User: The target is a peptidylprolyl isomerase from Ascomycota.

Target sequence: MGVTKQLISPGNGTDKPKQGDTITMEYTGTLYDANAPDNKGKQFDSSVGRGDFQTKIGVGQVIRGWDEGVLSADGGMTLGEKCRLTITGDYAYGSRGFPGLIPPNATLVFDVQLKGINSKMM

Starting minibinder sequence: ENFMLAYDDMSPAQRALYDKRVAELYKRFGHVGPVNPDARNFAKEAREFGWDFIREVRKLPPKNQ

Co-folded model of the target and the binder:
Amino acid sequence: MGVTKQLISPGNGTDKPKQGDTITMEYTGTLYDANAPDNKGKQFDSSVGRGDFQTKIGVGQVIRGWDEGVLSADGGMTLGEKCRLTITGDYAYGSRGFPGLIPPNATLVFDVQLKGINSKMM
Amino acid sequence: ENFMLAYDDMSPAQRALYDKRVAELYKRFGHVGPVNPDARNFAKEAREFGWDFIREVRKLPPKNQ
């Protein structure tokens, strides 16, 4: 249960976001599919082509799997890092899902890149 | 009992409507997937928008069985 992280490409190894920081992220979110390559099933959202996503981190503005995946999983992300977050339903949309987009209790897979921490960009 | 029909189980007409409505969702609300569904009225509004989609999809012919 929760979030697990798989490193895709390392960041700079030194600059980590802290709770309350504004981060700039590129992401692609897919439904978990055990039979699909990289467990990436149907895409439900992506920032690619429509501008990076900015959010405060660690404060519940994003799903719990993002807050914990960015700040804590495997010691936290560093600036420039690309990783794959696999997030169980209780750390995402839970039993409600997002009607029409995300089924109830769905495990989600997010490929993400940390592009900025506050004003510091990769 | 309004189960979300899996994309793979949708007919071509249902998939076309799904793709159009998802594009409209992004246009109206920006980034959706990472946003905490409990955080703001925006997330609640996006959730309610999805139920209108489910009703519209159900008006279209399903896959042949």

All structures and binding effects discussed here are computed, not measured.

The first mutant combines H31W and G50S. The binder's loop residue H31 touches the target's Y27, S47 and F53 and hydrogen-bonds to Y27 and the backbone of G51 and D52. Binder G50, in helix 2, grazes target P99. Is this mutant going to bind worse?

Advisor: Yes, it is predicted to bind far worse, with no reliable placement on the target. Tryptophan is probably too bulky to reproduce the histidine's hydrogen bonds, though G50S may share the blame.

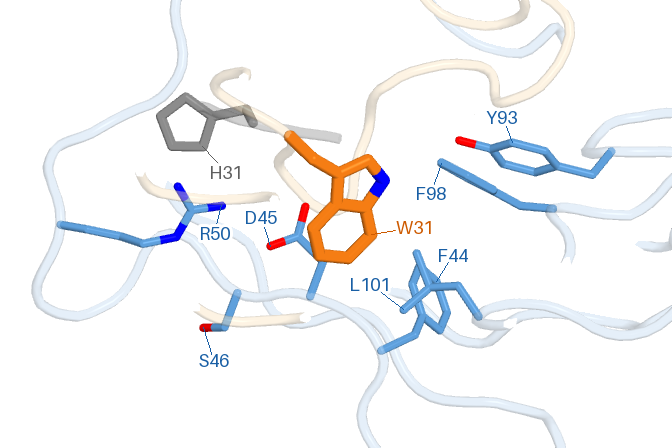
H31W overlaid on the parent's pose near target D45, R50 and Y93, with the old side chain gray, the new one orange and target residues blue. Throughout, dashed lines are the polar contacts of just the one model drawn; the text counts only contacts that most of the models share.

User: Binder loop residue P34 sits against the target's Y27, F53, W66 and F110 and shares a backbone hydrogen bond with its I63. Explain what P34I does to binding.

Advisor: It severely impairs predicted binding, leaving no trustworthy pose. Proline's compact ring likely both fits this aromatic pocket and shapes the loop.

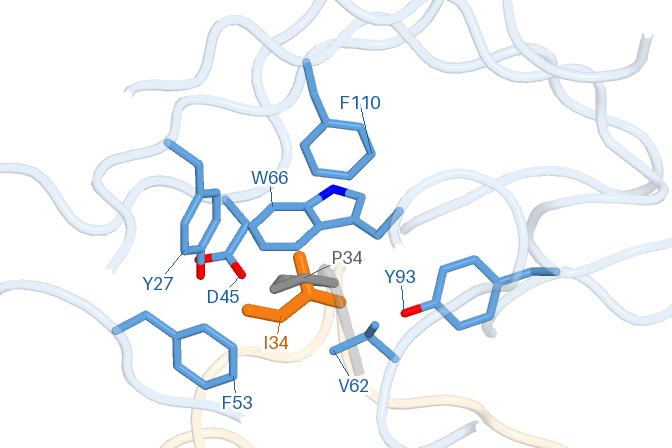
P34I among target Y27, F53, W66 and F110.

User: In the binder's N-terminal loop, M4 touches target G100 through P103, and Y7 touches target K42. Claim: M4Q with Y7L makes a better binder. Agree or disagree?

Advisor: Disagree; it is predicted to bind worse. L7 still meets target K42, but Q4 keeps only target P103. Losing methionine's nonpolar packing is a plausible cause, although the two mutations are not separated.

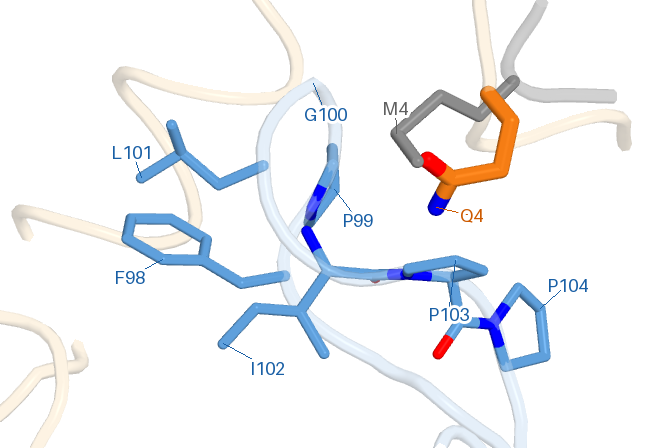
M4Q beside target F98 through P104.

User: Binder loop residue A39 only brushes target G60 and Q61. Does A39L bind more tightly or more loosely than the parent?

Advisor: Neither; it is expected to bind about as well. Leucine rests against target Q61, but that polar neighbour probably offers it little. The starting design remains the parent.

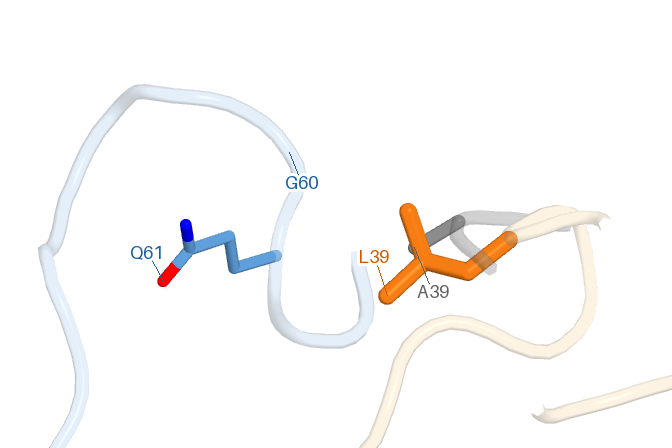
A39L next to target G60 and Q61.

User: Y26, in binder helix 1, lies against target D45 and R50 and hydrogen-bonds to the backbone of target F44. Summarise the consequence of Y26F.

Advisor: Enhanced predicted binding, so this becomes the parent. The ring keeps its packing without the hydrogen bond, and binder P37 gains contact with target R96. The hydroxyl's bond may not repay the cost of shedding water.

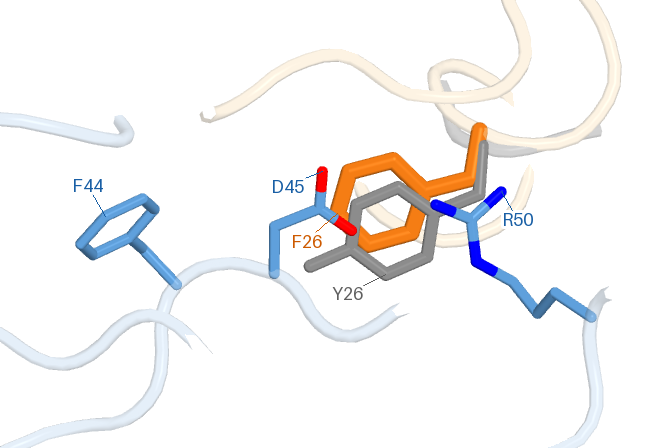
Y26F with target F44, D45 and R50.

User: The binder's own F53, in helix 2, has no consistent target contact in this parent. Does F53M gain or lose affinity?

Advisor: It gains computed affinity and is carried forward. M53 reaches target G100, while binder F26 meets target L101 and binder R47 hydrogen-bonds to the target's G97 backbone. The recent P37 contact disappears. Flexible methionine may let the helix settle better against this target loop.

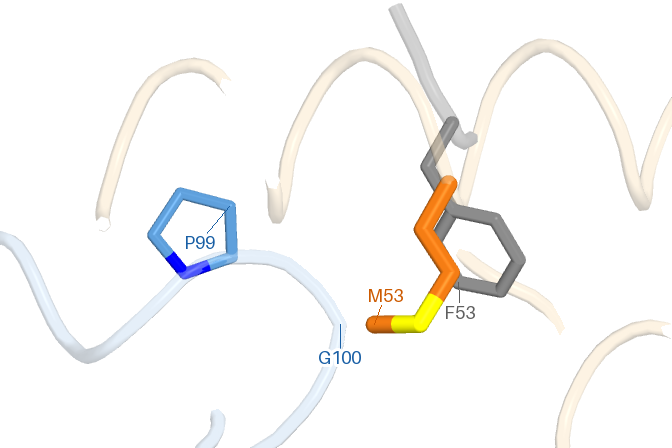
F53M near target P99 and G100.

User: Y18, in binder helix 1, hydrogen-bonds to the backbone of target G100. Is Y18E going to bind worse?

Advisor: Yes, far worse by prediction, and no dependable complex emerges. Glutamate is shorter, cannot donate that kind of hydrogen bond and brings charge toward a largely nonpolar loop, any of which could matter.

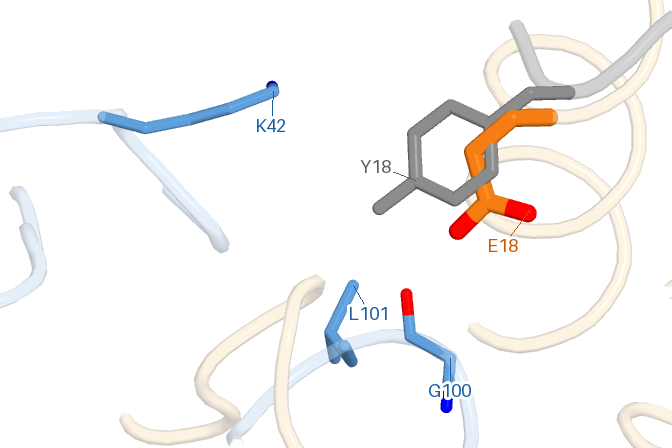
Y18E overlaid on the parent's pose near target K42, G100 and L101.

User: Explain what P34T does, replacing the binder's proline in the target's aromatic pocket.

Advisor: It greatly impairs modelled binding. Threonine stays in the pocket but loses target F110. Binder V32 also loses its backbone hydrogen bond to target D45, and binder V35 its contact with target F53. As with isoleucine, the loop probably suffers without proline's shape and rigidity.

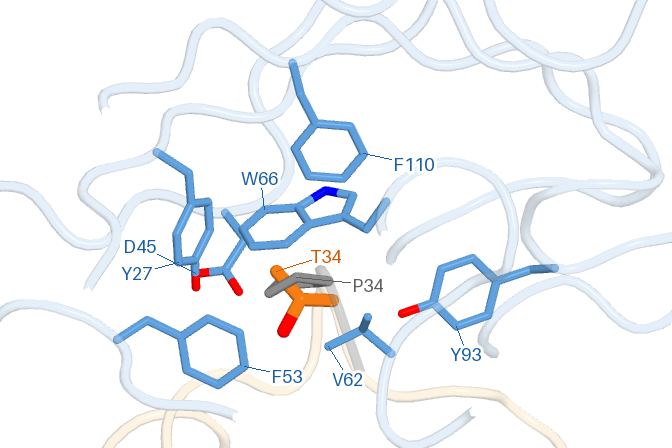
P34T among target Y27, F53, W66 and F110.

User: L25, in binder helix 1, leans on target F98. Claim: L25F binds better than the parent. Agree or disagree?

Advisor: Disagree; the prediction is worse binding. Phenylalanine keeps target F98 and adds L101, so the contacts alone do not explain the loss.

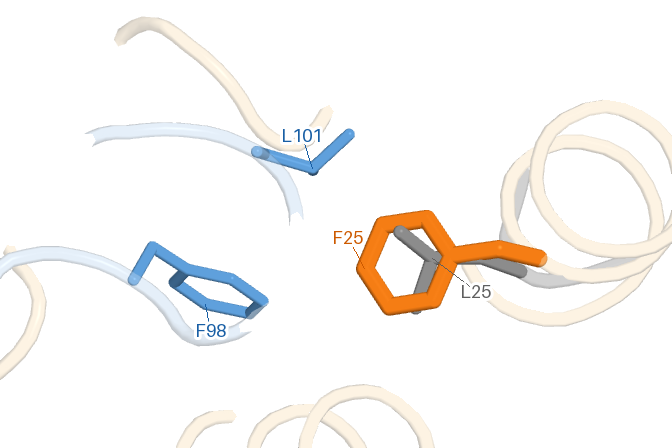
L25F beside target F98 and L101.

User: Binder Y7 touches target K42, and binder L25 touches target F98. Does Y7T with L25E bind more tightly or more loosely?

Advisor: Much more loosely in the prediction, with no convincing bound arrangement. A charge beside the target's nonpolar F98 is a likely problem, but Y7T may contribute.

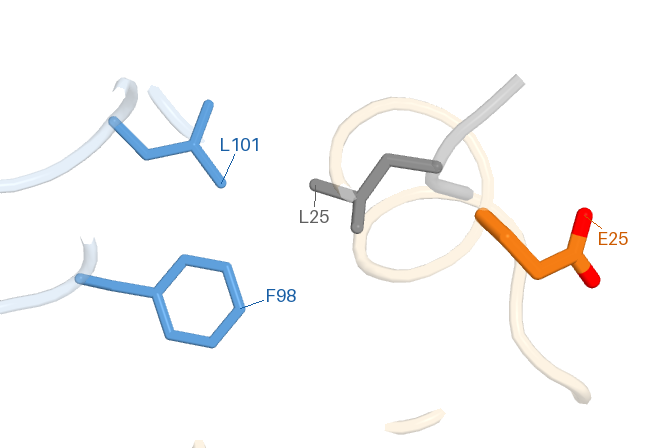
L25E beside target F98 and L101.

User: Summarise the consequence of Y7D alone, at that same contact with target K42.

Advisor: Essentially unaltered predicted binding, so the parent stays. D7 keeps the contact and adds a salt bridge to K42, which may simply offset losing the ring. This tolerance hints that L25E is the more harmful mutation in the previous pair.

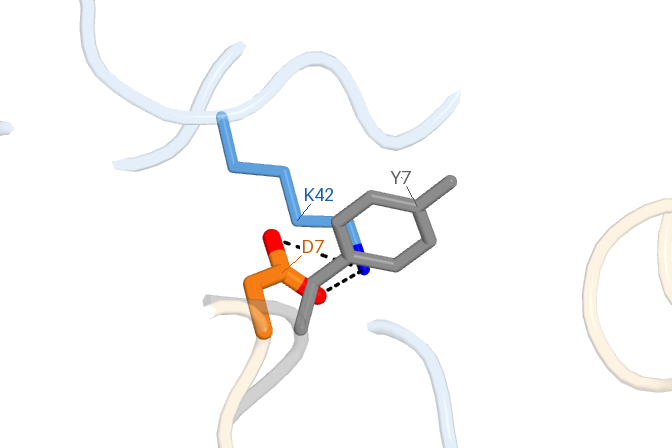
Y7D next to target K42.

User: In binder helix 2, R47 and W51 both touch target P99. R47 also hydrogen-bonds to the target's G97 backbone and lies near its R96. Does R47F with W51E gain or lose affinity?

Advisor: It gains predicted affinity, and both mutations enter the parent. F47 nestles against target Y93, R96, F98 and P99, while E51 still touches P99. Replacing repulsion between arginines with aromatic packing probably helps, though this pair alone cannot divide the credit.

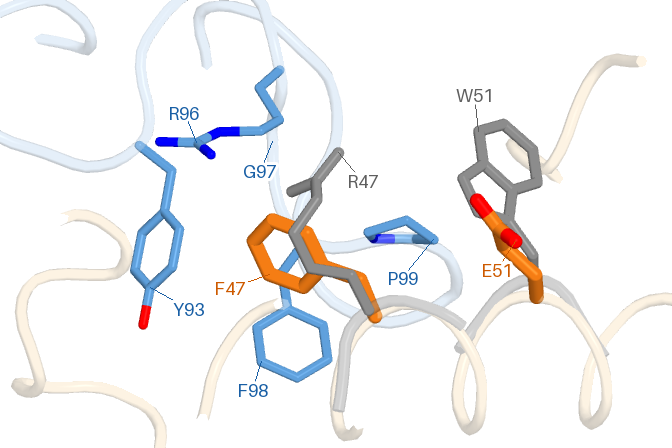
R47F and W51E with target Y93, R96, F98 and P99.

User: Binder Y18 still hydrogen-bonds to the target's G100 backbone. Is Y18R going to bind worse?

Advisor: Yes, it is expected to bind worse. Arginine preserves the bond but puts positive charge near target K42, which likely repels it. Neither charged replacement matches tyrosine.

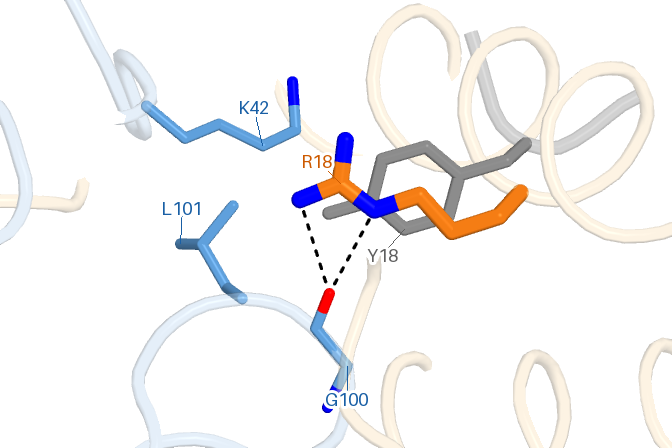
Y18R near target K42, G100 and L101.

User: Binder F47 now contacts target Y93, R96, F98 and P99. Explain what F47S does.

Advisor: It impairs computed binding. Of those contacts, serine retains only P99. Since serine is also uncharged, the ring's packing appears valuable beyond removing repulsion.

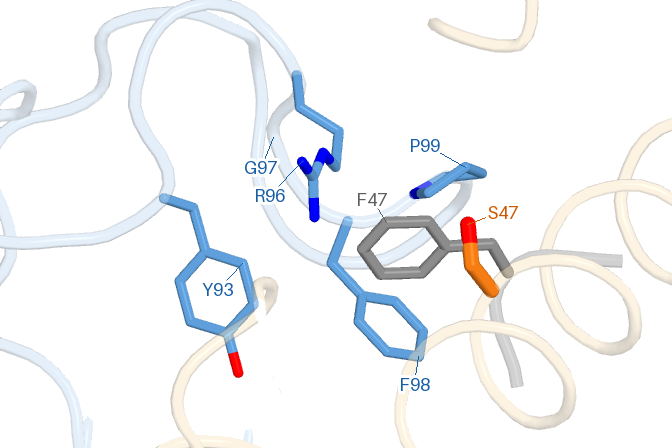
F47S with target Y93, R96, F98 and P99.

User: Binder E51 rests on target P99. Claim: E51L is a better binder than the parent. Agree or disagree?

Advisor: Disagree; it is modelled to bind worse. Leucine touches the same proline, so the contacts offer no explanation. Glutamate may suit a partly exposed position better.

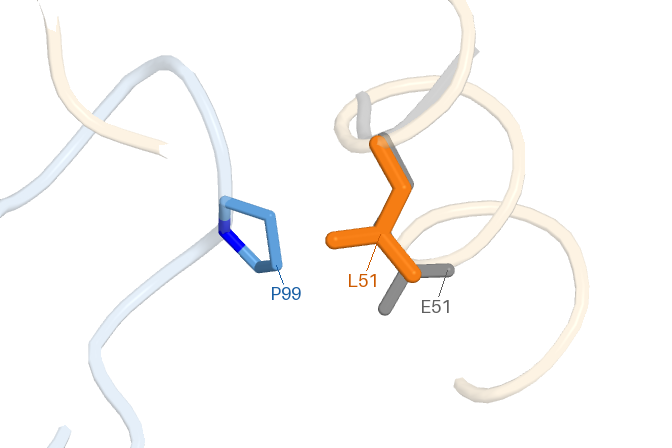
E51L beside target P99.

User: Binder loop residue R40 makes no lasting target contact. Does R40N bind more tightly or more loosely?

Advisor: Neither; predicted binding is about equal, and the mutation is not kept. Asparagine also has no stable partner on the target, and contacts gained and lost elsewhere seem to balance.

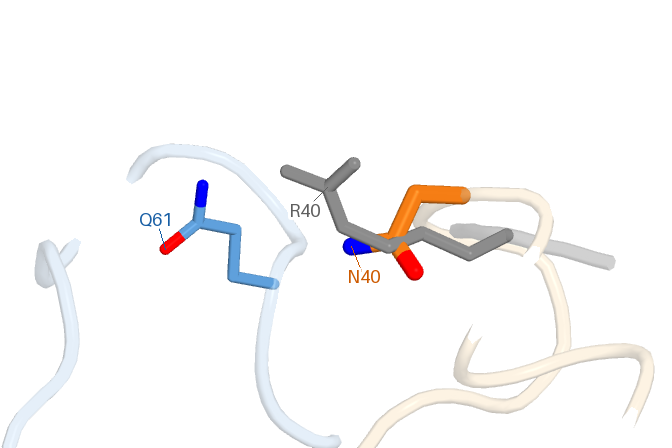
R40N near target Q61.

User: Which design is best overall, and what does this target want from a binder?

Advisor: The best carries Y26F, R47F, W51E and F53M. It is predicted to bind far better than the start, with a confidently modelled interface.

Final sequence: ENFMLAYDDMSPAQRALYDKRVAELFKRFGHVGPVNPDARNFAKEAFEFGEDMIREVRKLPPKNQ

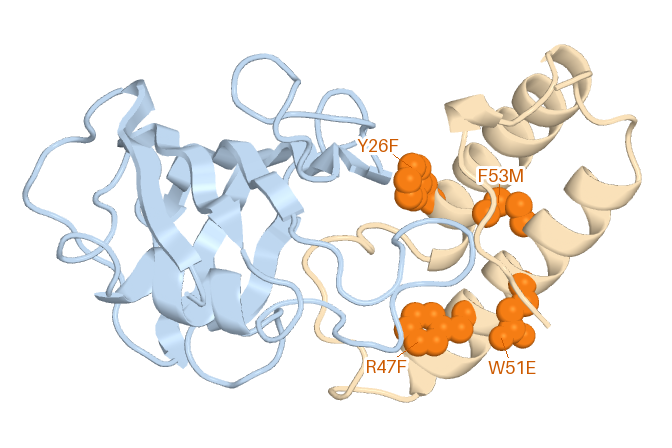
The final complex, with the target pale blue, the binder pale orange and side chains that differ from the start as orange spheres.

The predictions favor a binder loop, G30 to D38, that seats proline 34 in the target's aromatic pocket and makes backbone hydrogen bonds to target D45 and Y93. Histidine 31 probably helps anchor it, though that evidence comes from a double mutant.

Around this loop, they favor covering the target's stretch from Y93 to L101 with phenylalanine at binder position 47, methionine at 53, leucine at 25 and a hydrogen-bonding tyrosine at 18. Phenylalanine is preferred over tyrosine at 26, and glutamate over leucine at 51. Methionine at 4 may be worth keeping, while 7, 39 and 40 tolerate the single mutations tried.

They disfavor replacing binder P34, putting charge at 18 or probably 25, enlarging 25 and shrinking 47. An added contact or salt bridge does not by itself ensure better predicted binding.